Substitutions in a nanobody against a Bathyarchaeota HxlR-type protein

The surface covered by this nanobody centered on a short loop, together with the helices on either side of it and a neighboring strand. It offered exposed backbone, hydrophobic side chains and scattered charges. The target was an HTH hxlR-type domain-containing protein from Candidatus Bathyarchaeota, and the sequence may represent only one domain of it.

Target sequence: MTVKKIFENQIFLILDFIYLNGPVRHRDIAQQTSSRGTLSLSLNSLLKEGLITRQVNTETKPIQTYYQITDKGKNLAEKLREIRKILGS

Starting nanobody (VHH): QVQLAESGGGLVQAGGSLRLSCAASGRTSSINNMGWFRQAPGKERDFVAGIHWSSGSTYYADSVKGRFTITRDNYKNTLYLQMDSLKPEDTAVYYCKGVTYDSRTKTYNMVWGQGTLVTVSS

Backbone model:
Amino acid sequence: MTVKKIFENQIFLILDFIYLNGPVRHRDIAQQTSSRGTLSLSLNSLLKEGLITRQVNTETKPIQTYYQITDKGKNLAEKLREIRKILGS
Amino acid sequence: QVQLAESGGGLVQAGGSLRLSCAASGRTSSINNMGWFRQAPGKERDFVAGIHWSSGSTYYADSVKGRFTITRDNYKNTLYLQMDSLKPEDTAVYYCKGVTYDSRTKTYNMVWGQGTLVTVSS
């Protein structure tokens, strides 16, 4: 495994997607991953670490779950992008 | 608040190109990110491309990567989507999404445009 492949980890890719595009729906995130079977685990990890928050909109049909970056998550995403630049230069 | 107006949709032959525009007006200084979504007949609205306003960082759905280019004009507060090598499966209503951030309440708010129809014929 190369060092760059660490940054292909699903959790980091999901965090970056939410950072750039949030608030986003669960289905928006699901469309961006190759492994839907582990998506809930990755989102739960990000939630538990306080990197993202979840809102459920019950007034829509179907019910929509939205994810949004937190201040902690924003800081981490920015640092990860800085590290990625170092590795790709 | 922020209002969004899309334009540039139309009918095009497969292999052709279109450029969509989304003009933002109102309290545009609060824009955090903008993006494009699309809704094909009988389907849900799906992410196409996004841009983080302050950094200019972009993200593309795999299905459009290499064919579509999202750009912005900060002076005109306008978002663009250049769509090249169009395929019949790109046929959809394209929606502009704007996200604003209110630092006083620490809340993000979404706003949507009215949509512009893109039809790609084979």

The structures, and whether each change helped or hurt binding, were computed predictions that no measurement confirmed. Residues are numbered sequentially along each chain, not by an antibody scheme. Each candidate carried one substitution in the incumbent, meaning the best design up to that point, and was compared with it.

1. H52Y, in CDR2, was far inferior by the score. The binder's His52 had packed against Tyr19 and Leu20 at the end of a target helix, whereas the tyrosine version could not be placed on the target with confidence. The larger ring may have been too much for that spot, though there were no reliable new contacts to check this against.

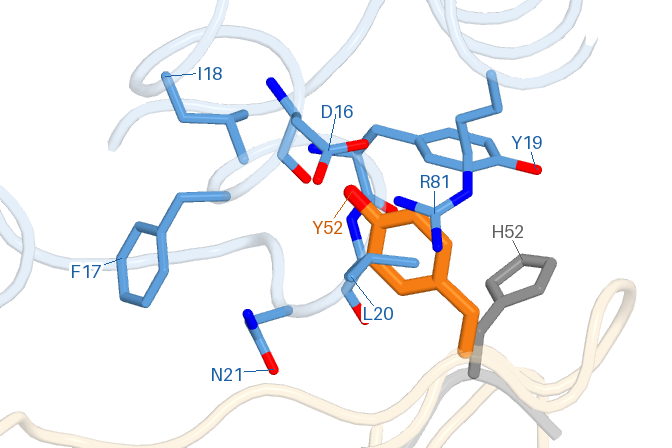
H52Y laid onto the earlier pose near target Tyr19, Leu20 and Asn21, with the old side chain gray, the new one orange and target residues blue. These views use one predicted model apiece and draw its polar contacts as dashes; the text counts only contacts that most of the models share.

2. With Y101P in CDR3, the candidate was inferior by a wide margin and had no dependable pose. The binder's Tyr101 had only grazed target Asp71, so that contact hardly explained the loss. Proline restricts the backbone and lacks an amide hydrogen, and it may have distorted the loop.

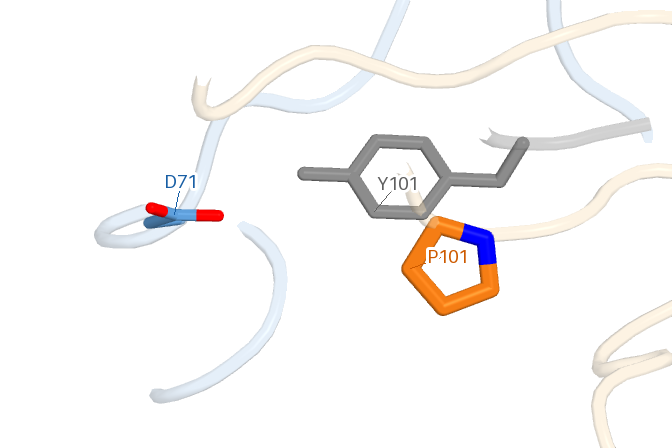
Y101P beside target Asp71.

3. Y108S, also in CDR3, scored as far inferior. Tyr108 had lain against target Pro23 and Gln68; serine kept the first contact and hydrogen-bonded to Gln68. Elsewhere, the binder's Phe47 lost target Asn21 and picked up Asp28, while its Tyr59 gained a hydrogen bond to target Asp16. The new polar contacts apparently could not replace a broad ring.

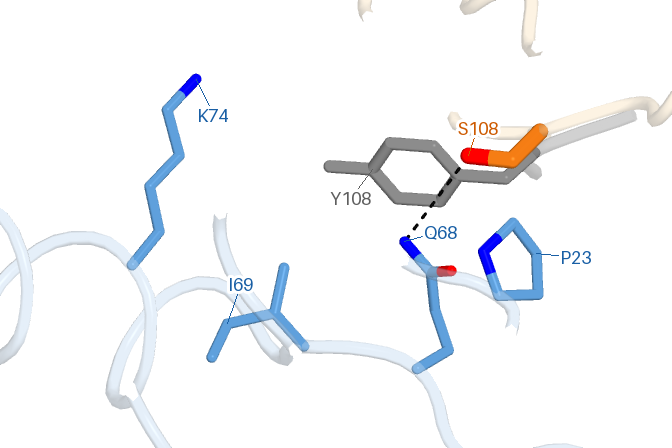
Y108S with target Pro23, Gln68, Ile69 and Lys74.

4. The CDR3 substitution T107I was superior by the score and became the incumbent. Neither threonine nor isoleucine made a lasting contact with the target, so the contacts did not explain the gain. An indirect effect on the loop, between the interface residues Lys106 and Tyr108, was one possibility.

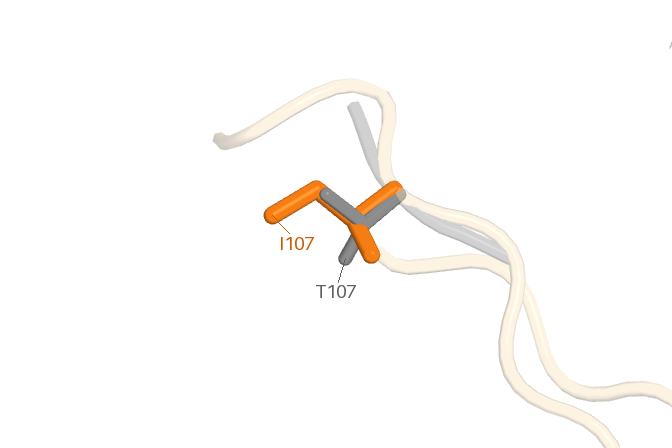
T107I, with no target residue near enough to be drawn.

5. H52F in CDR2 proved far inferior to the new incumbent. As with tyrosine, histidine's packing on target Tyr19 and Leu20 gave way to an uncertain pose. Tyrosine's hydroxyl was therefore unlikely to be the whole problem: both six-membered rings may have been too large, or the site may have needed histidine's polar nitrogens.

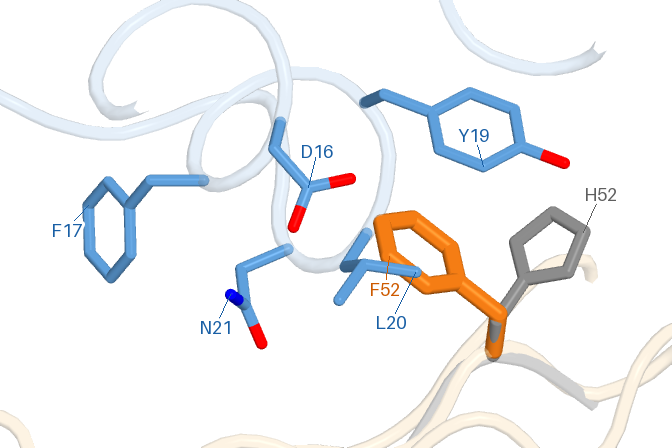
H52F laid onto the earlier pose near target Phe17, Tyr19, Leu20 and Asn21.

6. Reversing a CDR3 charge with K106E gave a candidate that was inferior by the score. The binder's Lys106 had formed a salt bridge with target Asp71, and glutamate found no stable partner. Losing that attraction was the likely cost, since one carboxylate cannot form a salt bridge with another.

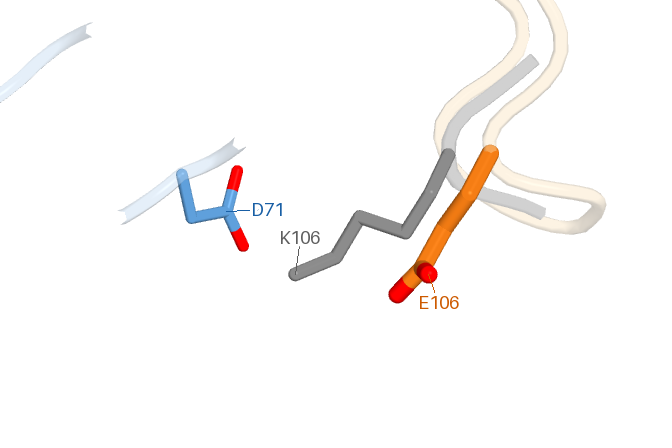
K106E and target Asp71.

7. K97G, at the base of CDR3, was greatly inferior by the score. Lys97 had hydrogen-bonded to the target backbone at Asn21 and Pro23, and with glycine no convincing pose emerged. A lysine amine is well suited to exposed backbone carbonyls, so this one probably anchored the binder on the target's loop.

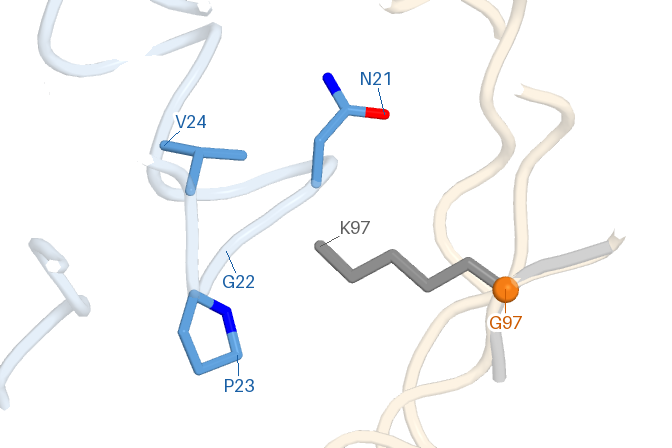
K97G laid onto the earlier pose beside target Asn21, Gly22, Pro23 and Val24.

8. The score put K106Y in CDR3 far below the incumbent. Tyrosine gave up the salt bridge to target Asp71 without settling against anything else, and the binder's His52 also lost its packing on target Tyr19. Both replacements at 106 pointed to a need for positive charge, although the contacts did not fully explain why a neutral ring fared worse than an acid.

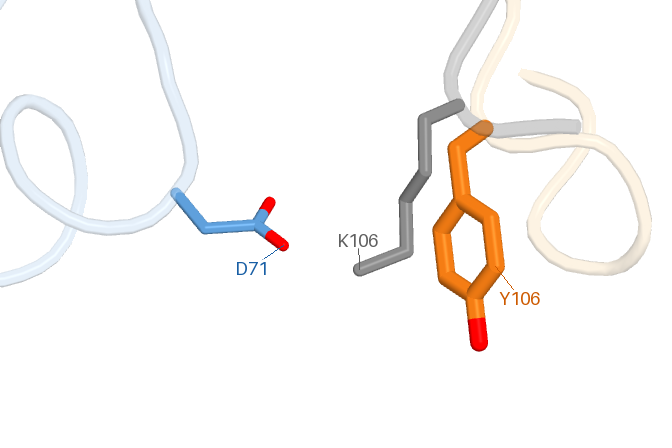
K106Y and target Asp71.

9. K97I in CDR3 was likewise far inferior, and its binding mode was unresolved. Isoleucine supplied the bulk that glycine lacked, but its side chain could not reproduce lysine's hydrogen bonds to the backbone of target Asn21 and Pro23. Together, the two candidates suggested that reach and a polar tip mattered more than filling space.

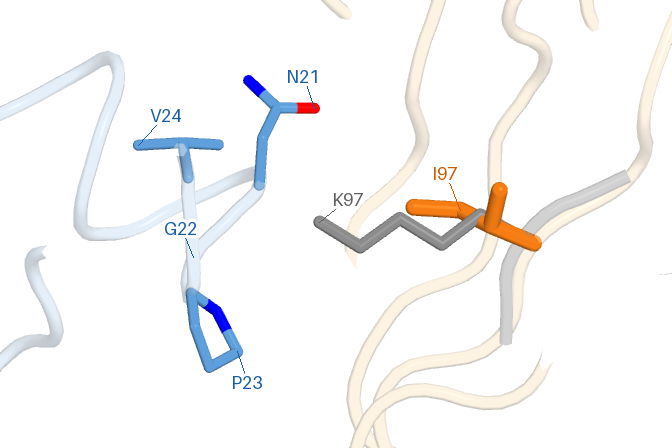
K97I laid onto the earlier pose along the target segment from Asn21 to Val24.

10. Y108L in CDR3 came out inferior by the score. In this incumbent, Tyr108 packed on target Pro23, Gln68 and Ile69, and leucine kept only Pro23. The binder's Phe47 and Tyr59 gained packing on target Asp28 and Asp16, respectively, while its His52 lost Tyr19. Leucine cost less than serine had, albeit against a different incumbent, which suggested that hydrophobic bulk helped but that the ring was needed to span loop and strand.

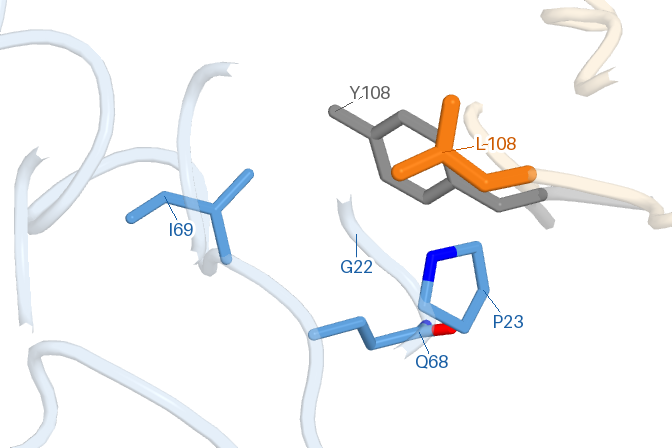
Y108L with target Gly22, Pro23, Gln68 and Ile69.

11. Shortening a CDR3 side chain with M110A left the candidate far inferior by the score. Met110 had rested on target Pro23 and Tyr66, and the alanine version yielded no trustworthy pose. Methionine's flexible, nonpolar chain can mold itself to two rings, whereas a single methyl group presumably fell short of them.

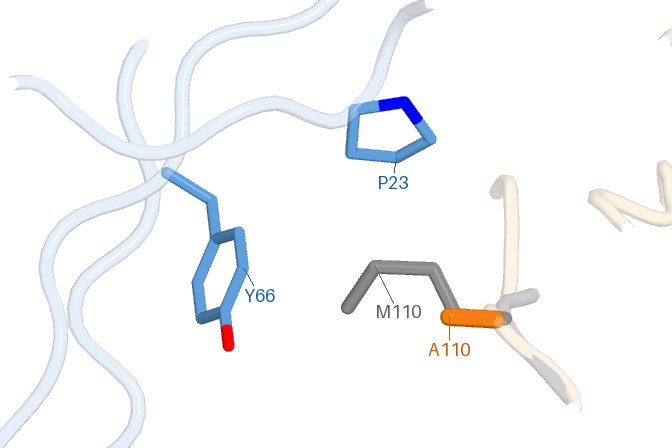
M110A laid onto the earlier pose near target Pro23 and Tyr66.

12. Y59F in CDR2 was inferior by a large margin. Tyr59 had packed on target Phe17, Leu20 and Gln32, but the binder shifted and Phe59 lay on Pro23 and Tyr66 instead. The missing hydroxyl may have helped to specify the original orientation, although the incumbent showed no hydrogen bond from it, so the cause remained uncertain.

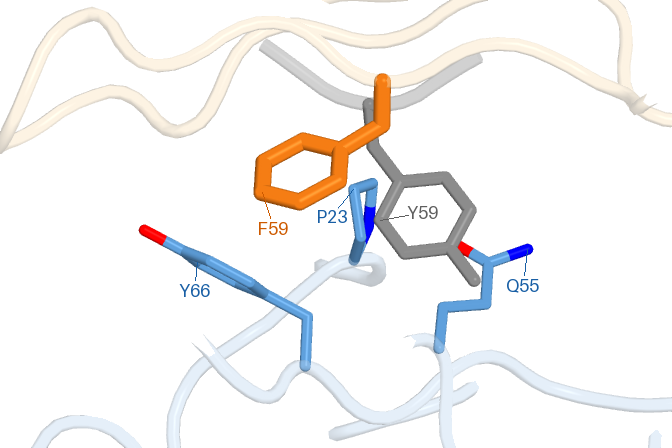
Y59F near target Pro23, Gln55 and Tyr66, with the old binder laid onto the new pose.

13. Y59T, at the same CDR2 position, was superior by the score and took over as incumbent, with T107I retained. Threonine gave up tyrosine's packing on target Leu20 and Gln32, kept Phe17 and added a hydrogen bond to Asn21. A short side chain with both a methyl and a hydroxyl seemed to suit this mixed patch. Of the three residues seen here, the two with a hydroxyl held the pose.

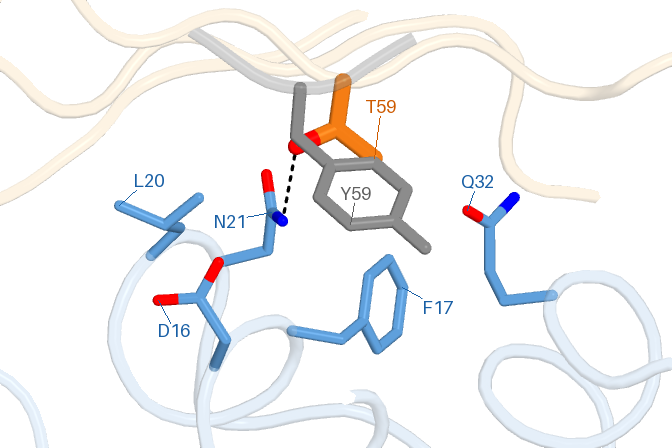
Y59T among target Asp16, Phe17, Leu20, Asn21 and Gln32.

14. Adding a CDR2 side chain through G50Y produced a far inferior score. Gly50 had just brushed target Asn21, and tyrosine packed against it. However, the binder's Asn33 lost its packing on target Leu20, and its Phe47 lost both Phe17 and Asn21. The ring probably acted as a wedge, making its own contact at its neighbors' expense.

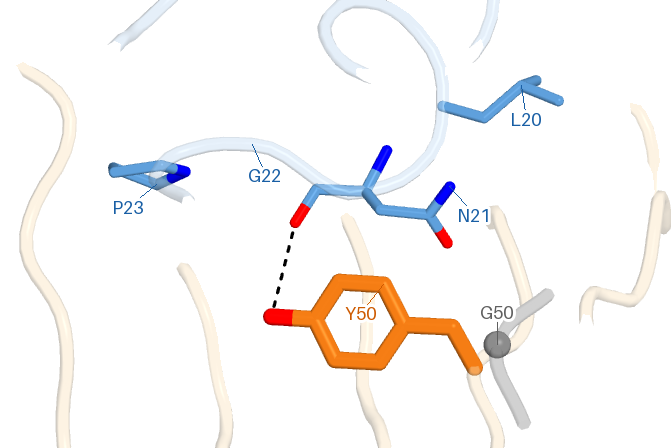
G50Y beside target Leu20, Asn21, Gly22 and Pro23.

15. Y101H in CDR3 was about level with the incumbent by the score and was not kept. Tyrosine's marginal contact with target Asp71 disappeared, and histidine made no consistent one. This tolerance supported the idea that proline's earlier penalty had come from the backbone.

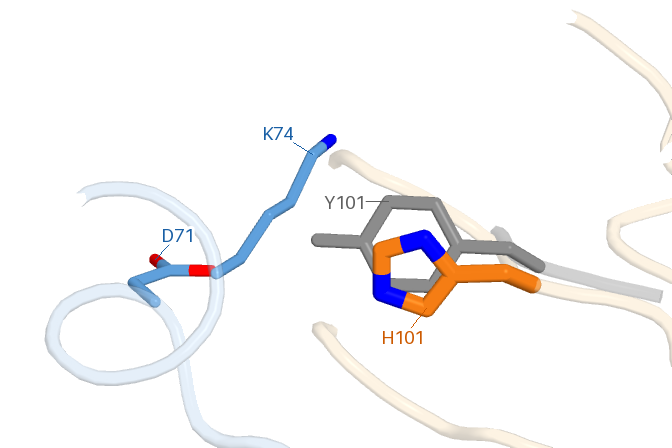
Y101H with target Asp71 and Lys74.

16. N32D, in CDR1, left the score essentially unchanged, and the incumbent stood. Asparagine and the similarly shaped aspartate both only skimmed target Tyr19, so the added charge apparently had little to act on.

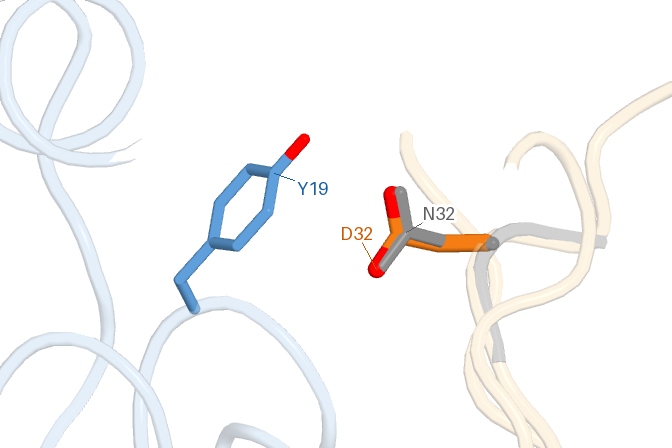
N32D next to target Tyr19.

The best design overall was candidate 13, carrying T107I and Y59T. It was far superior to the starting nanobody by the score, and its interface was predicted with confidence.

Final nanobody: QVQLAESGGGLVQAGGSLRLSCAASGRTSSINNMGWFRQAPGKERDFVAGIHWSSGSTTYADSVKGRFTITRDNYKNTLYLQMDSLKPEDTAVYYCKGVTYDSRTKIYNMVWGQGTLVTVSS

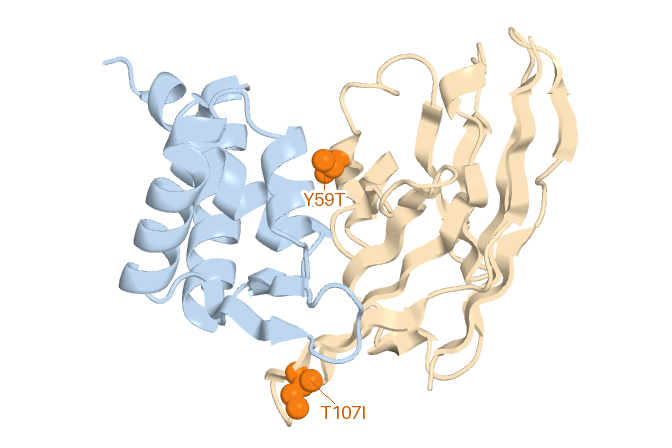
The final complex, with the target pale blue, the binder pale orange and the side chains that differ from the start as orange spheres.

On the target's central loop and adjoining strand, the predictions favored a long hydrogen-bond donor at binder position 97, lysine, for the backbone of Asn21 and Pro23. They also favored substantial packing around target Pro23, from an aromatic Tyr108 reaching Gln68 and Ile69 and a long, nonpolar Met110 reaching Tyr66. At 106 they favored a positive charge facing target Asp71, and at 107 isoleucine over threonine, for reasons the contacts left open.

Along the target helix from Phe17 to Asn21, the predictions favored compact binder residues: histidine at 52, glycine at 50 and threonine, with its hydroxyl, at 59. The binder's Asn33, Phe47, Ser57 and Val99 also contributed to the modelled interface, as did framework residues 44 to 46 near target Arg25, Arg27 and Gln31 and the backbone of Tyr60 at target Gln32, but none was varied. Positions 32 and 101 tolerated conservative changes. What the predictions advised against was removing either lysine, shrinking 108 or 110, putting large rings at 50 or 52, and placing phenylalanine at 59 or proline at 101.